The target was a polymerase nucleotidyl transferase domain-containing protein from the Terrabacteria group.

Target sequence: MDMEKIREIAVPILQRHGVAKAFVFGSYAKGKQGEDSDIDILIEYAPGARKSLLTHAKLINELREALQKDVDVVTEASLSPYFREKVLRERRAIL

Starting minibinder: SSDFQGMSPAEKTQYNALSVAEWLLKQAAKFEGDDAAIFIINQLKNEKELDAYLIVKQIKKLDKAMVLRMAKLADKKTLLYRVIKRVLGEN

Structure prediction before any mutation:
């Protein structure tokens, strides 16, 4: 699975969930993914988007089902300060 | 992992709440004693009533002792406290 396929599958789901911007980071962004690698996605919800623990889990589970891979979804606010610079440097836009 | 495909909307809602409960308990395991329960209370205190109810029900299924501790530590004047007591009163 490559970045174009991830974009094709993920973007409609992200848009239905009120995500305004999305980026892949981690192994998939660097082209170093293995068969068991997680897909790491950084998102920004649109202003006024409904956000809760349950809606965030719903997004993750829908992405996992559609991509048939383990998916982690984070926001910039949830990034630890230690990793924030690394994530922002390596990210690749998909939405 | 569970087969998310083929679930009804109600089953998907329960599965999503289970995912949150599992994540909360995993994060809470990084804390000791009452601090684990306080962590979960703080994560849930601003959730809407129905969402908190669904999540606390799943926590009870996984770790009833944690929910009992949350009941002892939560602020009794809060919506979350009432949710916890309701869940504990159910079979």
């Amino acid at each position: 699975m490559d970045m174009e396929k991830i974009r094709e599958i993920a973007v409609p789901i992200l848009q239905r969930h009120g995500v305004a911007k999305a980026f892949v980071f981690g192994s998939y962004a660097k082209g170093k993914q293995g068969e068991d690698s997680d897909i790491d996605i950084l998102i920004e919800y649109a202003p006024g988007a409904r956000k809760s623990l349950l809606t965030h889990a719903k997004l993750i589970n829908e992405l996992r089902e559609a991509l048939q891979k383990d998916v982690d979804v984070v926001t910039e606010a949830s990034l630890s300060p230690y990793f924030r610079e690394k994530v922002l440097r390596e990210r690749r836009a998909i939405l | 992992s569970s087969d998310f495909q083929g679930m009804s909307p109600a089953e998907k809602t329960q599965y999503n709440a289970l995912s949150v409960a599992e994540w909360l308990l995993k994060q809470a395991a990084k804390f000791e004693g009452d601090d684990a329960a306080i962590f979960i209370i703080n994560q849930l205190k601003n959730e809407k009533e129905l969402d908190a109810y669904l999540i606390v029900k799943q926590i009870k299924k996984l770790d009833k002792a944690m929910v009992l501790r949350m009941a002892k530590l939560a602020d009794k004047k809060t919506l979350l406290y009432r949710v916890i007591k309701r869940v504990l009163g159910e079979n």

No measurements were used here; all structures and effects on binding were predicted.

In trial 1, variant F4→L + Y15→F + I55→K had far lower predicted affinity than the starting design, the first incumbent. Binder loop residue F4 had rested against target N61, E62 and E65, Y15 in helix 1 against target N61, and I55 in helix 3 against target L53. The variant could not be placed reliably on the target. A charged lysine beside that leucine was a plausible cause, but no edit was isolated.

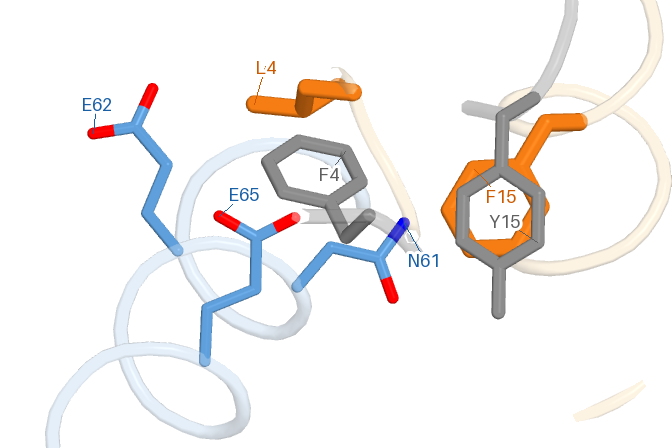
F4→L and Y15→F, with old side chains in gray, new ones in orange, and target N61, E62 and E65 in blue. Here and below, any dashes link polar atoms that lie close in one sampled model; the text follows the consensus of the predictions, so the two can differ.

Introduced into the incumbent in trial 2, Y15→H + L44→F + I55→V produced a predicted loss in binding. The pose shifted, and the larger F44 in helix 2 gained contact with target L53, while the smaller H15 and V55 only grazed target N61 and L53, respectively. Those losses may have outweighed the new packing, which also involved binder W23 and L24.

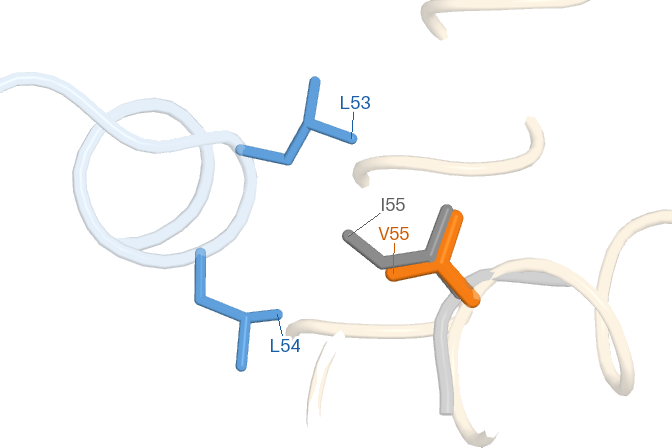
I55→V near target L53 and L54, with the old binder superimposed on the new pose.

Trial 3 tested K48→L; binding dropped sharply, per the model. Binder loop residue K48 had sat near target R50, so the edit removed a pairing of positive charges. Yet no reliable complex was obtained, which the contacts did not explain.

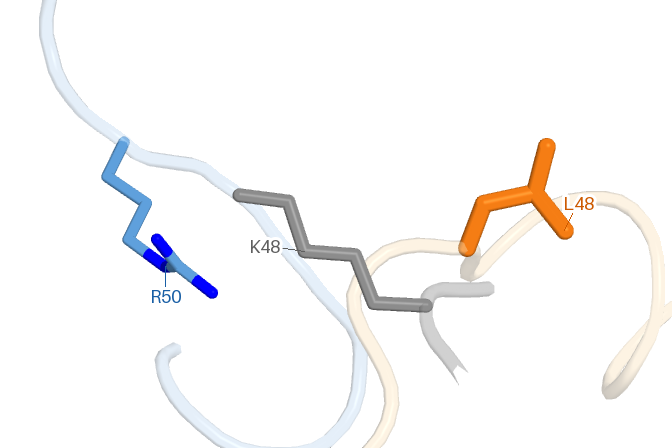
K48→L near target R50, with the variant superimposed on the earlier pose.

In trial 4, the predicted effect of F4→Y on binding was strongly favorable, and the edit was carried forward. The ring stayed against target N61 and E62 but no longer packed against E65. The pose shifted, bringing binder W23 in helix 1 onto target H56 and I60, with a hydrogen bond to target D72, and separating binder K48 from target R50. The hydroxyl may have suited its polar surroundings, although the new seating of helix 1 could have mattered more.

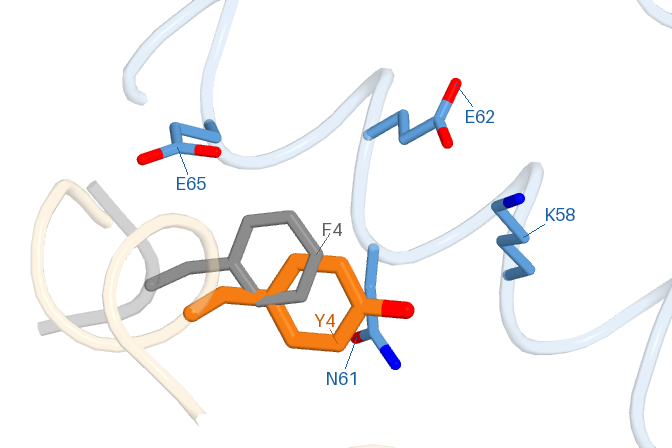
F4→Y with target K58, N61, E62 and E65.

In trial 5, variant Q5→E + K30→W + Q43→F had far lower predicted affinity than the incumbent. Binder E5 placed a negative charge near target E62. In helix 1, K30 had lain against target F83 and made a backbone hydrogen bond to target S80, whereas W30 found no stable partner. Position 43 in helix 2 remained peripheral, and binder W23 lost its packing on target H56 and I60. Both repulsion and a loosened helix 1 may have contributed.

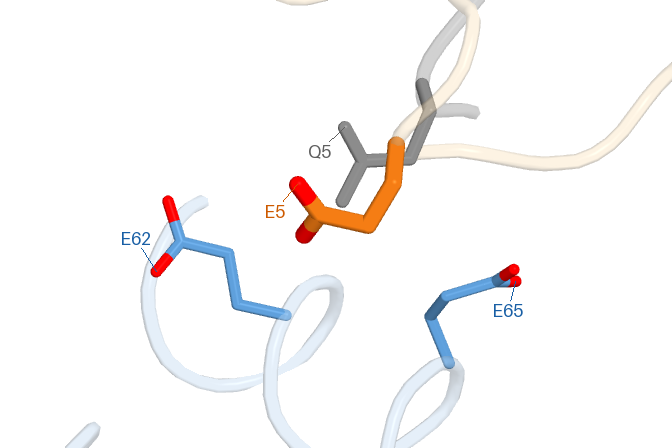
Q5→E with target E62 and E65.

Introduced in trial 6, D51→H produced a large loss in modelled binding. Both side chains at this helix 3 position lay against target L54, so the contacts left the loss unexplained. The smaller size or negative charge of aspartate may have mattered.

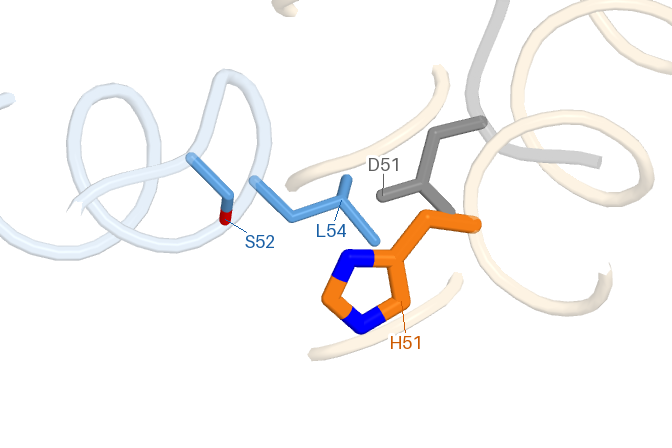
D51→H with target S52 and L54.

Trial 7 tested Q5→D; predicted binding held steady, and the incumbent stayed. The loop aspartate still touched target E65 despite their shared charge, while contacts elsewhere were both gained and lost. An acidic residue was therefore tolerable here, which cautioned against blaming trial 5 on charge alone.

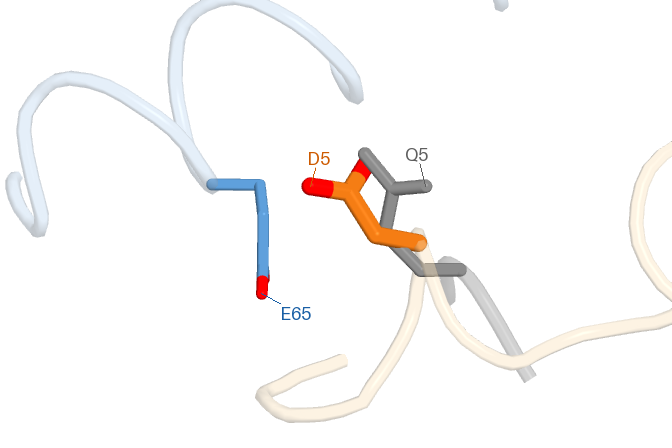
Q5→D with target E65.

In trial 8, the computed effect of S19→A on binding was strongly detrimental. Binder S19 in helix 1 had formed a hydrogen bond with target N61. Alanine, lacking the hydroxyl, only brushed target A57 and N61, suggesting that this small polar contact was an important anchor.

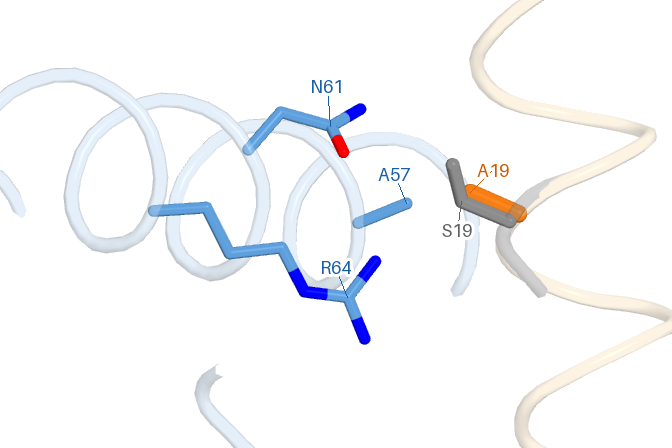
S19→A with target A57, N61 and R64.

In trial 9, variant D3→S + K26→N + Q27→S had lower predicted affinity than the incumbent. Loop position 3 remained marginal. In helix 1, K26 had formed salt bridges with target D38 and D72, and Q27 a hydrogen bond with that same D72. The shorter, neutral replacements made none of these bonds, and binder W23 also lost its bond to D72. Disengagement from this acidic patch was the likely cost.

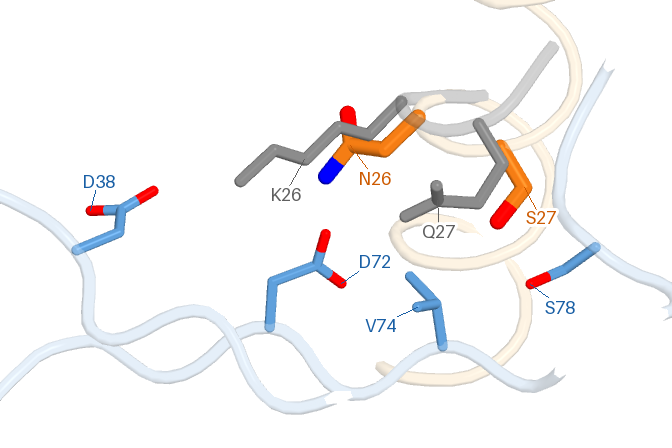
K26→N and Q27→S with target D38, D72, V74 and S78.

Introduced in trial 10, S1→N produced no net change in predicted binding and was not kept. The binder's terminal serine had scarcely reached target E65, and asparagine made no lasting contact, so there was apparently little to lose.

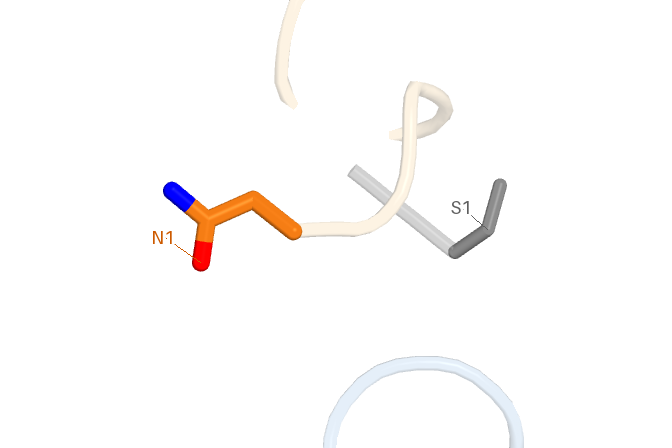
S1→N, with the old binder superimposed on the new pose and no target residue close enough to draw.

Trial 11 tested V20→M + F39→E + E47→D; modelled binding fell steeply, and no dependable pose emerged. Binder V20 in helix 1 had contacted target L53 and L54, and F39 in helix 2 target S78. Loop residue E47 had lain against target S52 and L53, hydrogen bonding to the latter's backbone. Crowding by methionine, loss of the aromatic ring or the shorter reach of aspartate could each have been responsible.

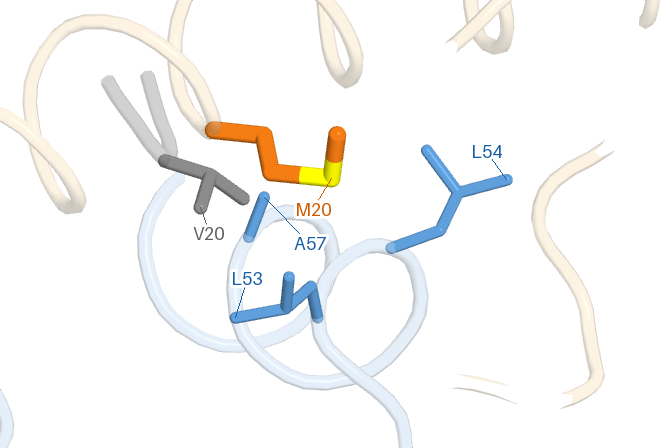
V20→M with target L53, L54 and A57.

In trial 12, the predicted effect of K26→Y on binding was strongly detrimental. Tyrosine gave up the salt bridges to target D38 and D72 and found no steady contact. The pose shifted, and binder N16, E32 and I55 each lost packing. As in trial 9, the result suggested that the acidic patch needed a long, positively charged partner.

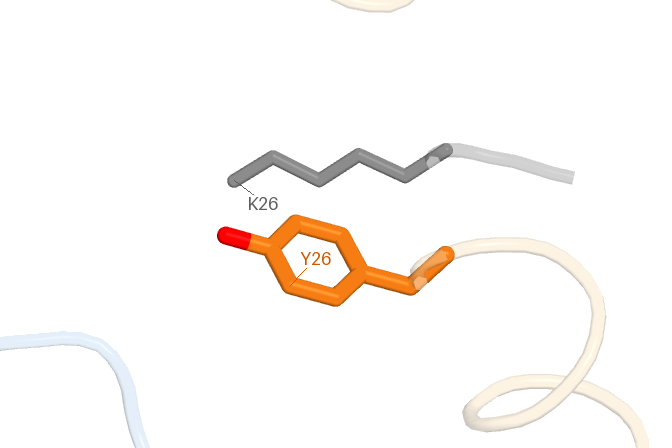
K26→Y, with the old binder superimposed on the new pose and no target residue within drawing range.

In trial 13, variant S19→T had higher predicted affinity and became the incumbent. Threonine preserved the hydrogen bond to target N61 and added packing against target A57, I60 and N61, although binder E32 drew away from target Y82. Read alongside trial 8, this suggested that the hydroxyl anchored the position while the extra methyl filled space against the target helix.

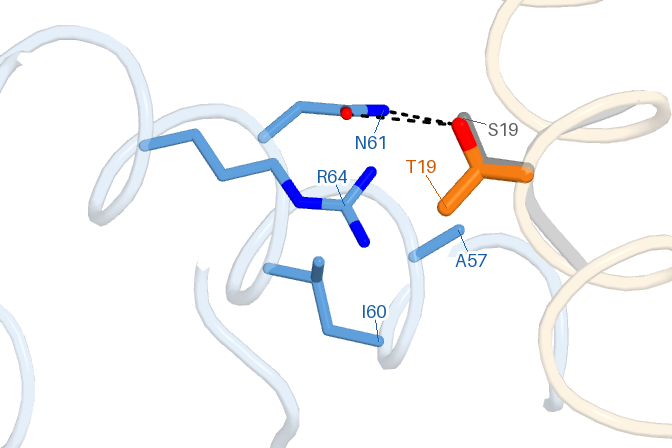
S19→T with target A57, I60, N61 and R64.

Introduced in trial 14, V20→A + W23→F + E32→P produced a gain in predicted binding, and all three edits were carried forward. Binder A20 kept contact with target L53 but not L54. Binder F23 could not make the tryptophan's hydrogen bonds to target D72 and the V73 backbone, but retained target H56, I60 and S78 and added V74. Loop residue P32 settled against target Y82, a common pairing of proline with an aromatic ring. Elsewhere, binder L24 reached target L53, and binder Q27 traded its bond to target D72 for packing on V74. Better nonpolar fit was a plausible explanation, though no single edit could be credited.

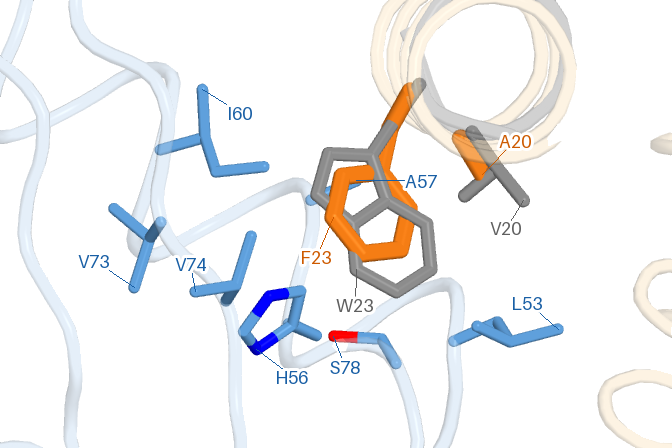
W23→F and V20→A with target L53, H56, A57, I60, V73, V74 and S78.

Trial 15 tested S2→V + F23→W + Q43→M; binding held steady, per the model, and the incumbent remained. Binder W23 regained its hydrogen bonds to target D72 and V73, while binder M43 exchanged a hydrogen bond to the target A77 backbone for contact with target L53. Loop position 2 stayed marginal. Either aromatic residue seemed acceptable at position 23, although opposing effects could have cancelled.

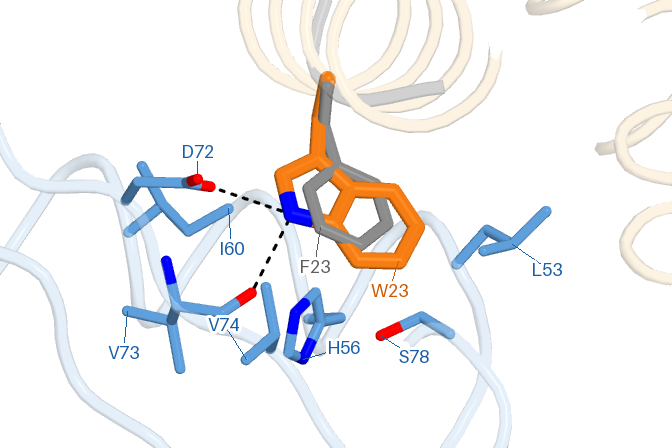
F23→W with target L53, H56, I60, D72, V73, V74 and S78.

In trial 16, the predicted effect of Q5→R on binding was neutral, and the edit was not kept. Arginine retained a backbone hydrogen bond to target E65 but lost the packing there and formed no salt bridge. Together with trial 7, this suggested that charge mattered little at this position.

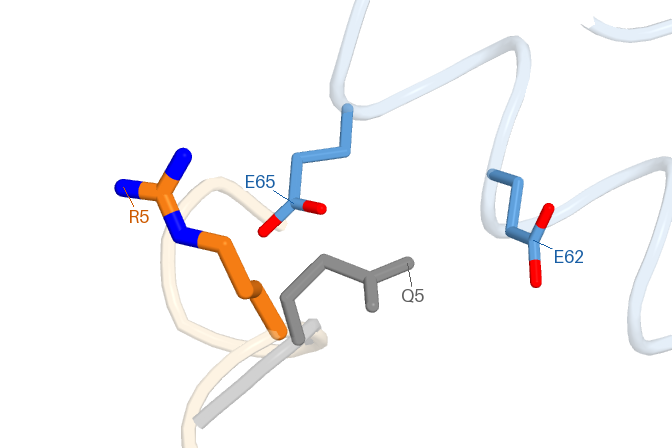
Q5→R with target E62 and E65.

In trial 17, variant S2→V had predicted affinity similar to the incumbent's and did not replace it. Serine had skimmed target E65 and Q68, and valine skimmed only E65, consistent with a position at the fringe of the interface.

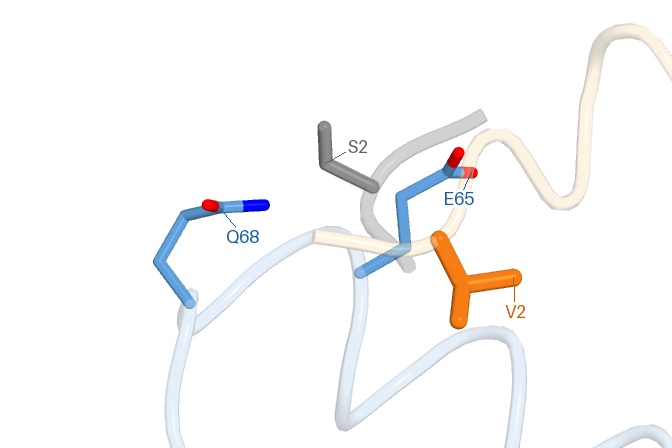
S2→V with target E65 and Q68.

Introduced in trial 18, N16→T produced no net change in computed binding and was not adopted. Binder N16 in helix 1 had touched target A57 and K58 and hydrogen bonded to N61. Threonine instead lay against target L54 and A57, while binder Y4 lost contacts with target N61, E62 and E65. The new nonpolar contact may have offset these losses.

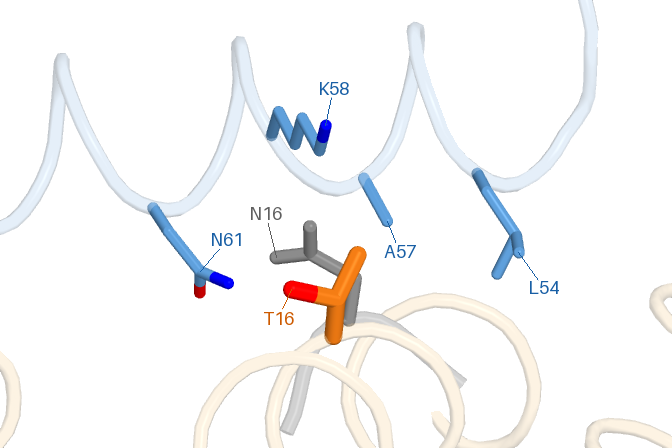
N16→T with target L54, A57, K58 and N61.

Trial 19 tested L24→G; predicted binding dropped sharply. Glycine removed the side chain that had covered target L53. Binder F23 also lost target S78, and binder Y4 lost target E62 and E65. Both the missing hydrophobic contact and the tendency of glycine to destabilize helices could have loosened helix 1.

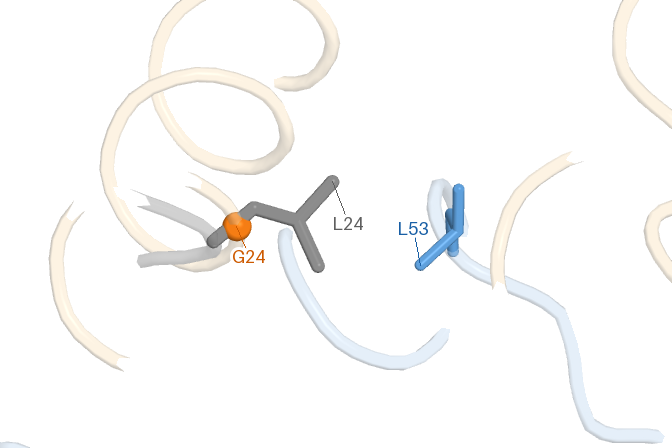
L24→G with target L53.

The best design overall was that of trial 14, carrying F4→Y + S19→T + V20→A + W23→F + E32→P. It was predicted to bind far better than the starting design, and its interface was modelled with confidence.

Final sequence: SSDYQGMSPAEKTQYNALTAAEFLLKQAAKFPGDDAAIFIINQLKNEKELDAYLIVKQIKKLDKAMVLRMAKLADKKTLLYRVIKRVLGEN

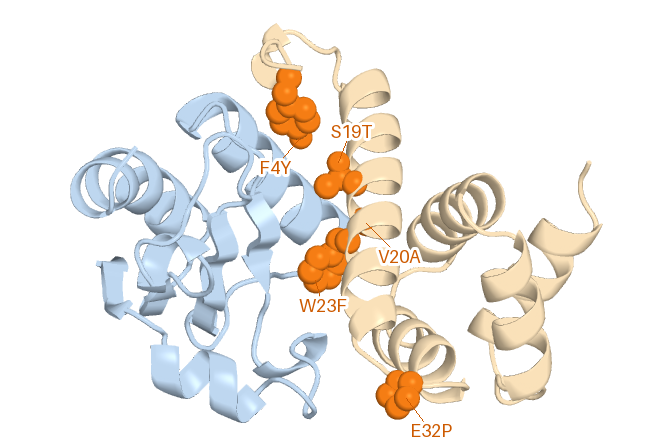
The whole final complex, with the target in pale blue, the binder in pale orange and side chains that differ from the start as orange spheres.

Against this target, the predictions favored an interface carried by binder helix 1: a small hydroxyl residue at 19, preferably threonine, for target N61; an aromatic ring at 23 for target H56 and I60; leucine at 24 for target L53; and lysine at 26 for target D38 and D72. Tyrosine was preferred to phenylalanine at binder position 4, while alanine at 20 and proline at 32 were supported only as part of a combination. Binder L44, E47, D51 and I55 completed the cover over target L53 and L54, and binder positions 1, 2, 5 and 16 tolerated the single edits tried. The predictions argued against removing the hydroxyl at 19 or the charge at 26, and against glycine at 24, leucine at 48 or histidine at 51. Replacing binder Y15, K30, F39, E47 or I55 was also disfavored, though less certainly, because these changed only alongside other residues.